# Substitutions in a minibinder against a Roseateles surface antigen domain

The target is a surface antigen domain-containing protein from Roseateles, and the sequence used may be just one domain of it.

Target sequence: MSAFAAGDFKVMRDNPFTRFNAADQALLQASIDKALLAEAEGQEQAWKNDKSRASGAVWGLARYQDKGQACRKLRVRNQFGKMISEGVFNFCKQPNGEWKLLGPDLEP

Starting minibinder, 88 residues: MKKESDKKSNNIVKIMALLQGLVFVLGDPGLVAKLFRKASNEQLLDLVEQYEELEEKHKIKSKKDSKNKDFKKDVKELVDEALKKYEQ

Folding the sequences together gives this model.
């Protein structure tokens, strides 16, 4: 219980993300933050925790506007040992400056 | 009002976990996308807690347990009720 953060959903035990400890999650969070702000599309924000089997990368992809908000697609790859998963996620900047995840990318 | 865990929390990471879990359990990414478009970060963090309560209620220990039809029904109702409540 305490070894798993609030995002440790037991239905996702085969996903590399569920194996990440708090330090791994902080590295992922930092890479997401950097990718959202990166000027160039496709600039890789790689991360690795030398003290665990966790690693990954985040890429800032297309920017767009949605309901007057600046938005960006991110590609996120998570790895834990030989386990790898990758997905595309949509984020939009809120009026208060926070980025909000809009859910899975339904548009290929 | 006091900020939860201040600005050092992994809020986006927790919300990403919720997204992936809901897609896995419900198998309906369109429904999950609709939820996330309507809900705020704060509301999504509340849903993280409610989802975890459902896993405890149904004694979910692994992905095999998530095939429980009552669990899936409760998760679907959680999302449906949230959609009725948020941004409308």
């Amino acid at each position: 219980m305490s070894a798993f953060a609030a995002g440790d959903f037991k239905v996702m035990r085969d996903n590399p993300f569920t194996r990440f400890n708090a330090a791994d999650q902080a590295l992922l969070q930092a890479s997401i933050d950097k990718a959202l702000l990166a000027e160039a599309e496709g600039q890789e924000q790689a991360w690795k925790n030398d003290k665990s089997r966790a690693s990954g990368a985040v890429w800032g992809l297309a920017r767009y506007q949605d309901k007057g908000q600046a938005c960006r697609k991110l590609r996120v790859r998570n790895q834990f040992g030989k386990m790898i998963s990758e997905g595309v996620f949509n984020f939009c900047k809120q009026p208060n400056g926070e980025w909000k995840l809009l859910g899975p990318d339904l548009e290929p | 009002m006091k900020k939860e865990s201040d600005k050092k929390s992994n809020n986006i990471v927790k919300i990403m976990a919720l997204l992936q879990g809901l897609v896995f359990v419900l198998g309906d990414p369109g429904l999950v996308a609709k939820l996330f478009r309507k809900a705020s970060n704060e509301q999504l963090l509340d849903l993280v807690e409610q989802y975890e309560e459902l896993e405890e209620k149904h004694k979910i220990k692994s992905k095999k347990d998530s095939k429980n039809k009552d669990f899936k029904k409760d998760v679907k109702e959680l999302v449906d009720e949230a959609l009725k409540k948020y941004e409308q």

The site takes in a loop near the target's N-terminus, a helical stretch, several strands and the C-terminal loop. All structures and effects on binding here come from computation, not experiment. Each step modifies the reference, meaning the best design so far, and is compared with it.

## Helix 1 and its surroundings

Step 1 is Phe24→Tyr, and the binder's predicted hold is neither tighter nor looser. Phe24, in helix 1, packs against the target's Val11 and Met12. Tyrosine, with its added hydroxyl, only grazes them, so close packing here appears optional.

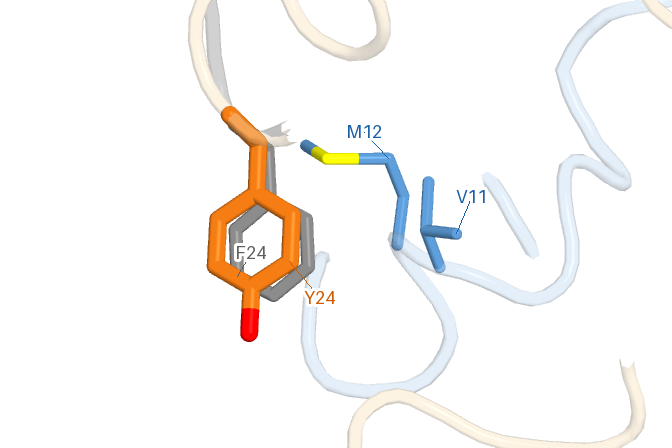
Phe24→Tyr beside target Val11 and Met12, with the old side chain gray, the new one orange and target residues blue. These views use one predicted model apiece and draw its polar contacts as dashes; the text goes by what most predictions agree on, which may be fewer bonds.

In step 2, introduce Val13→Ala together with Phe24→Tyr and you get no shift in predicted binding. Alanine keeps valine's contacts with target Phe17 and Gln25 but cannot reach Leu28 or Gln29, while Tyr24 has no lasting contact. This helix 1 position seems to tolerate a smaller side chain.

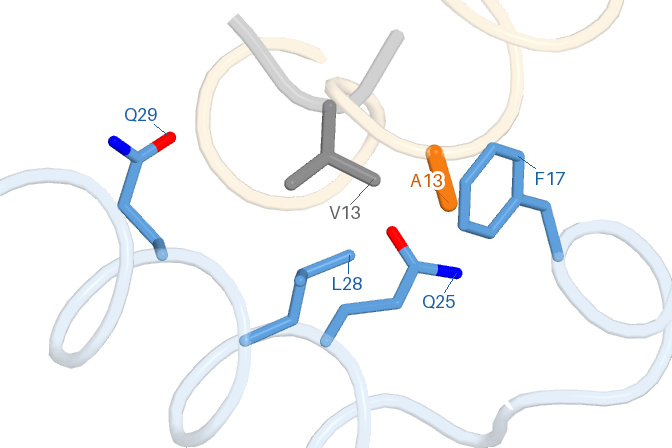
Val13→Ala with target Phe17, Gln25, Leu28 and Gln29.

With Phe24→Gln in place for step 3, modelled binding is about the same as for the reference. Like tyrosine, the polar glutamine merely brushes target Val11 and Met12, which suggests that the ring itself is dispensable.

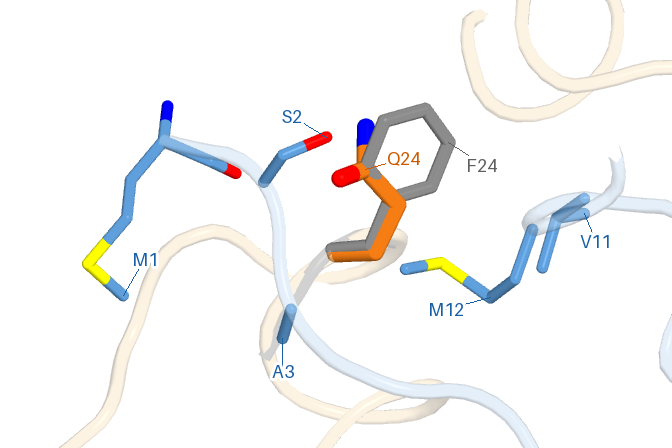
Phe24→Gln near target Val11, Met12 and the N-terminal Met1, Ser2 and Ala3.

In step 4, Lys38→Phe and Leu44→Tyr are predicted to leave binding unchanged. Position 38, in helix 2, hardly meets target Lys100 with either side chain. In helix 3, Tyr44 makes contacts that leucine lacked, packing on Lys100 and hydrogen bonding to the target's Leu101 backbone. Several helix 1 contacts disappear, however, and may offset the gain.

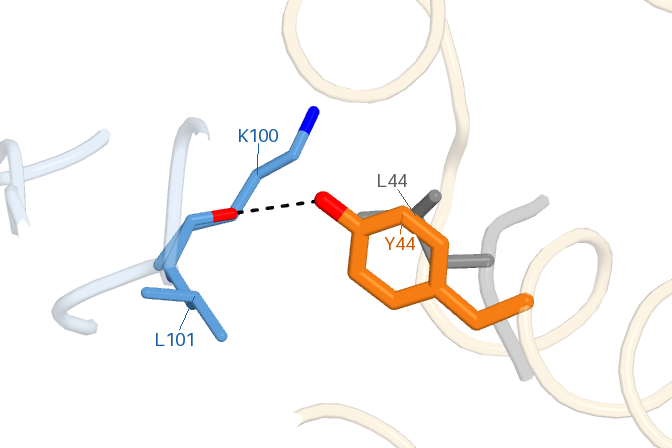
Leu44→Tyr with target Lys100 and Leu101.

Step 5 sets Met16→Val plus Leu19→Ser against the reference, and computed binding is indistinguishable. Valine retains target Phe89 and Leu101 but loses Val76. Serine gives up most of leucine's packing on Phe89, Leu101, Gly103 and Pro104. Removing this much hydrophobic surface would normally hurt, so new contacts from binder Ala17, Gln20 and Phe71 may compensate.

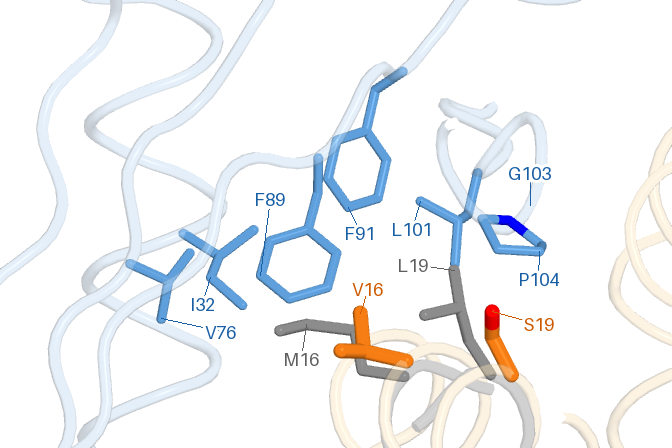
Met16→Val and Leu19→Ser among target residues including Val76, Phe89, Leu101 and Pro104.

In step 6, the Gln20→Tyr variant parallels the reference in predicted binding. Glutamine hydrogen bonds to target Asn15 and packs on Phe89. Tyrosine drops the bond but lies against Met12, Asn15, Phe17 and Phe89, and the binder shifts position. Broader packing plausibly makes up for the polar interaction.

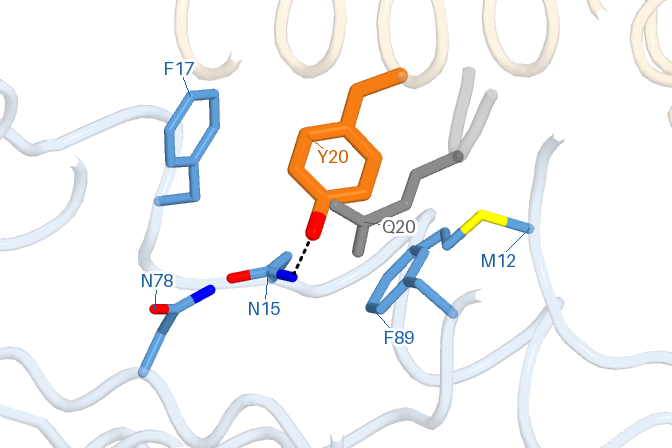
Gln20→Tyr with target Met12, Asn15, Phe17, Asn78 and Phe89.

## Facing the target's terminal loops

Step 7 combines Phe36→Asn and Tyr51→Leu, and the predicted hold is looser. Phe36, in helix 2, covers target Leu101, Leu102 and Gly103. Asparagine keeps the backbone bond to Lys100 and adds hydrogen bonds to the Leu101 and Leu102 backbone, but packs only on Leu102. Position 51, in helix 3, touches target Phe9 either way. New hydrogen bonds may be poor payment for a buried ring, though either substitution could be responsible.

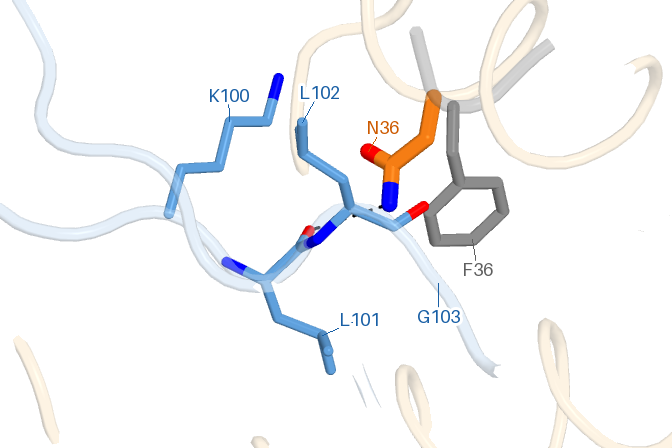
Phe36→Asn with target Lys100, Leu101, Leu102 and Gly103.

Introduce Gly21→Leu and Glu55→Val in step 8, and expected binding does not move. In helix 1, leucine packs on target Met12, which glycine scarcely reached. In helix 3, valine loses glutamate's packing on target Phe9 and Lys10 and its bond to the Lys10 backbone. The effects may cancel, or both may be small.

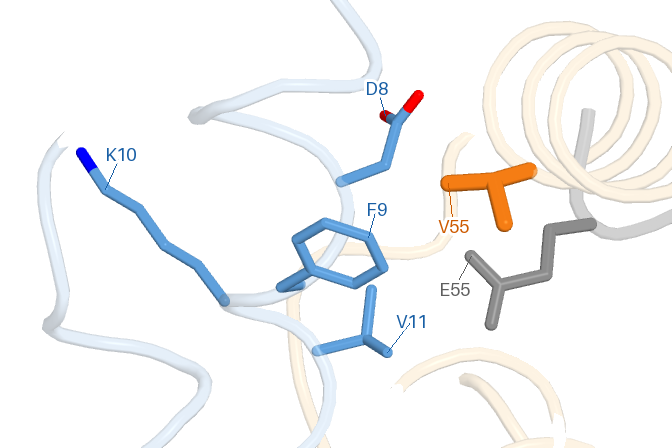
Glu55→Val beside target Asp8, Phe9, Lys10 and Val11.

With Pro29→Tyr in step 9, predicted binding matches the reference. Proline, in helix 2, rests on target Pro104, whereas tyrosine leaves it and only skims Leu106. The larger ring apparently finds no useful surface.

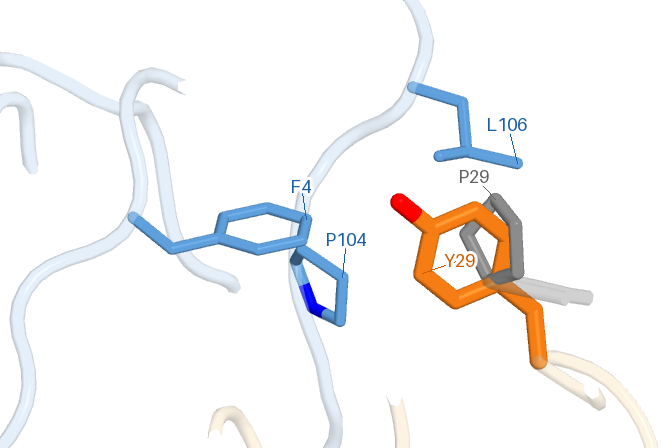
Pro29→Tyr near target Phe4, Pro104 and Leu106.

In step 10, Lys61→Val is predicted to make the binder no better or worse. This loop lysine lightly touches target Lys10 and Arg13, and valine just grazes Lys10. Removing a positive charge near positive residues might help in principle, but the contact is probably too marginal.

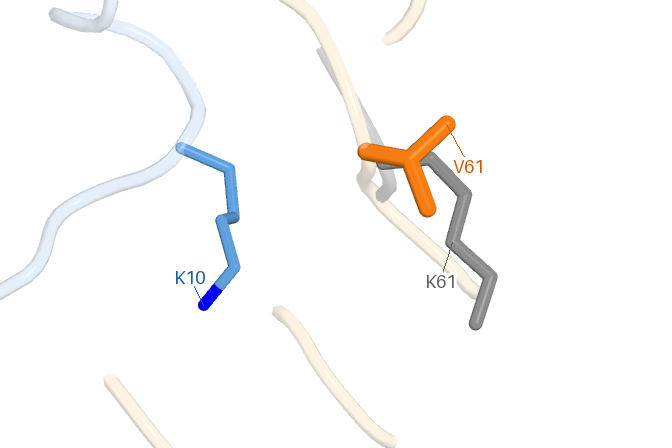
Lys61→Val near target Lys10.

Step 11 tests Ala39→Leu with Glu55→Lys, and modelled binding cannot be told from the reference. Loop position 39 keeps its bond to target Lys100, which uses the binder's backbone. Lys55 loses the glutamate's contacts with target Phe9 and Lys10, and the binding position shifts. As in step 8, the design copes without Glu55.

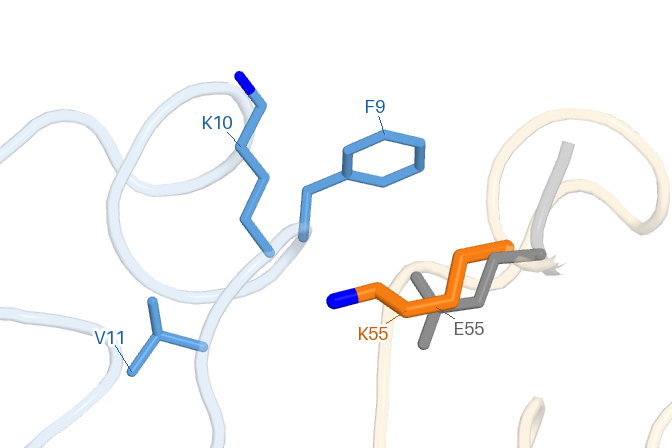
Glu55→Lys beside target Phe9, Lys10 and Val11.

In step 12, the variant carrying Met16→Ile and Leu18→Tyr underperforms the reference in predicted binding. Isoleucine keeps target Phe89 and Leu101 but loses Val76, while Tyr18 packs on target Phe9 as leucine did. Val16 lost the same contact in step 5 without a net penalty, so that loss alone is not an explanation. Isoleucine's shape or tyrosine's bulk may fit poorly.

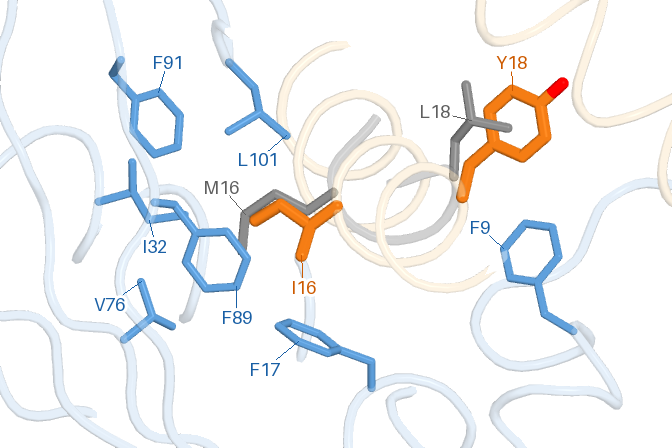
Met16→Ile and Leu18→Tyr among target residues including Phe9, Val76, Phe89 and Leu101.

With Pro29→Lys in step 13, predicted binding is stronger, and this variant becomes the reference. Lysine packs on target Pro104, as proline did and tyrosine did not. Binder Ile12 gains a backbone bond to target Gln29, but that also appears in several neutral steps. The contacts therefore don't explain the gain. A positive charge may suit the nearby target Asp105 and Glu107, although no salt bridge is seen.

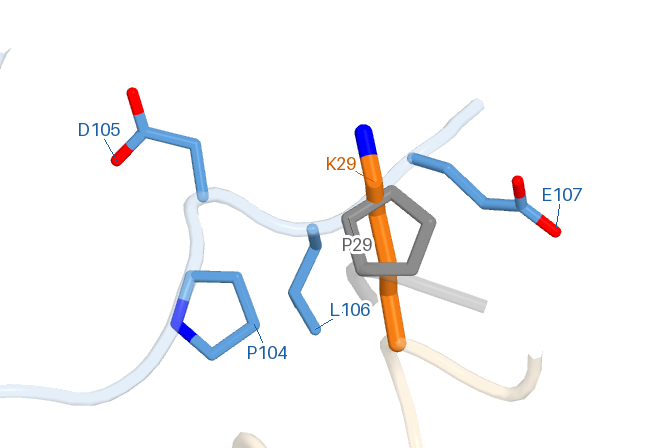
Pro29→Lys with target Pro104, Asp105, Leu106 and Glu107.

## The binder's loops and helix 1

Step 14 introduces Asn10→Val and Lys63→Ser, and the result is an improvement in predicted binding. Both join Lys29 in the reference. Asn10, in the loop before helix 1, touches target Gln25 and bonds to the Ala26 backbone, whereas valine packs on Glu98. In helix 4, serine gives up lysine's salt bridge to target Asp14 and its packing on Val11. Meanwhile, binder Ile60 settles against target Lys10 and Val11. The new packing may outweigh the lost polar contacts, but neither substitution can be credited alone.

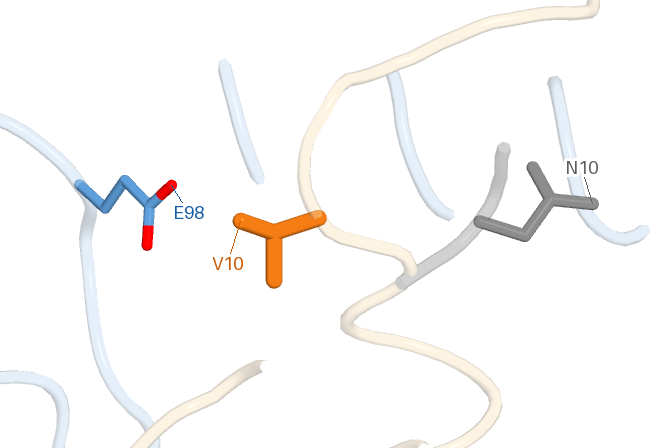
Asn10→Val with target Glu98, the old binder laid onto the new pose.

In step 15, Ile15→Leu plus Met16→Ile is predicted to give a poorer binder. Leu15 retains little of isoleucine's contact with target Leu101. Ile16 keeps Phe89 and gains Phe17, but loses Val76 and Leu101. Binder Gln20 and Arg37 also lose hydrogen bonds. Loosening both neighbours from Leu101 is a plausible cause. Ile16 has now appeared in two weaker variants, though never by itself.

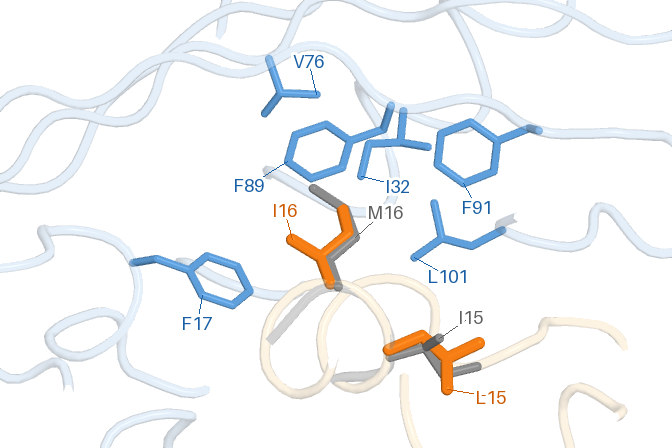
Ile15→Leu and Met16→Ile among target residues including Phe17, Val76, Phe89 and Leu101.

Step 16 sets Gln20→Met against the reference, and computed binding is inferior. Methionine keeps the packing on target Met12 and Phe89 and adds Phe17, but loses Asn15 entirely. Binder Met16 also slips off target Val76. Tyr20, tolerated in an earlier reference, lacked the hydrogen bond too but still packed on Asn15, so some contact with that residue may be what counts.

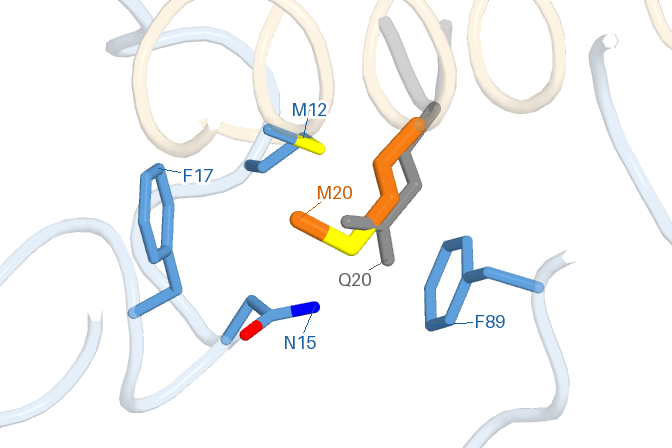
Gln20→Met with target Met12, Asn15, Phe17 and Phe89.

In step 17, the Ala39→Phe variant falls short of the reference in predicted binding. The backbone bond to target Lys100 persists, the ring gains no target contact, and binder Lys29 picks up target Leu106. Nothing there explains the decline. Since leucine was tolerated in step 11, the larger ring may be awkward in this loop.

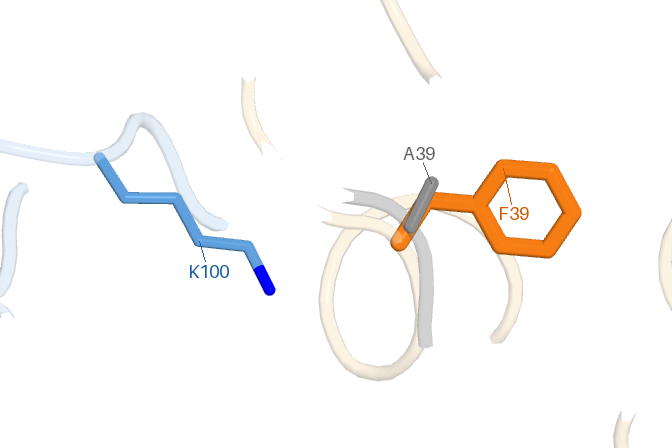
Ala39→Phe beside target Lys100.

## The whole interface

The best design overall comes from step 14 and carries Asn10→Val, Pro29→Lys and Lys63→Ser. It is predicted to bind far better than the start, with a confidently modelled interface.

Final sequence: MKKESDKKSVNIVKIMALLQGLVFVLGDKGLVAKLFRKASNEQLLDLVEQYEELEEKHKIKSSKDSKNKDFKKDVKELVDEALKKYEQ

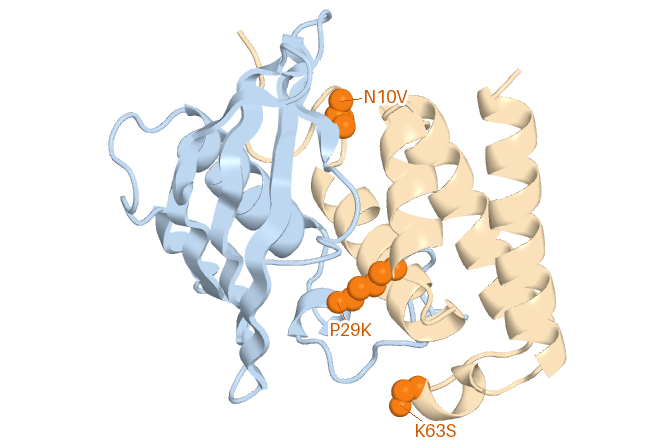
The final complex, with the target pale blue, the binder pale orange and side chains that differ from the start as orange spheres.

The predictions favor a largely hydrophobic interface. Binder Ile15 and Met16 cover target Leu101, with the flexible methionine also reaching Val76 and Phe89. Aromatic Phe36 lies across target Leu101 to Gly103, and binder Leu18 and Tyr51 help surround target Phe9. Each was replaced in a weaker pair, so keeping them is prudent, although their individual contributions remain uncertain.

Among polar residues, the models favor lysine at binder position 29, beside target Pro104, and a side chain at 20 that engages target Asn15, such as glutamine. Binder Arg37 pairs with target Asp66 but was never varied. Valine at 10 and serine at 63 are favored as a pair, while positions 13, 24, 55 and 61 tolerated the substitutions tried.

The predictions argue against methionine at 20 and phenylalanine at 39, and more tentatively against isoleucine at 16 or trading the Phe36 ring for hydrogen bonds.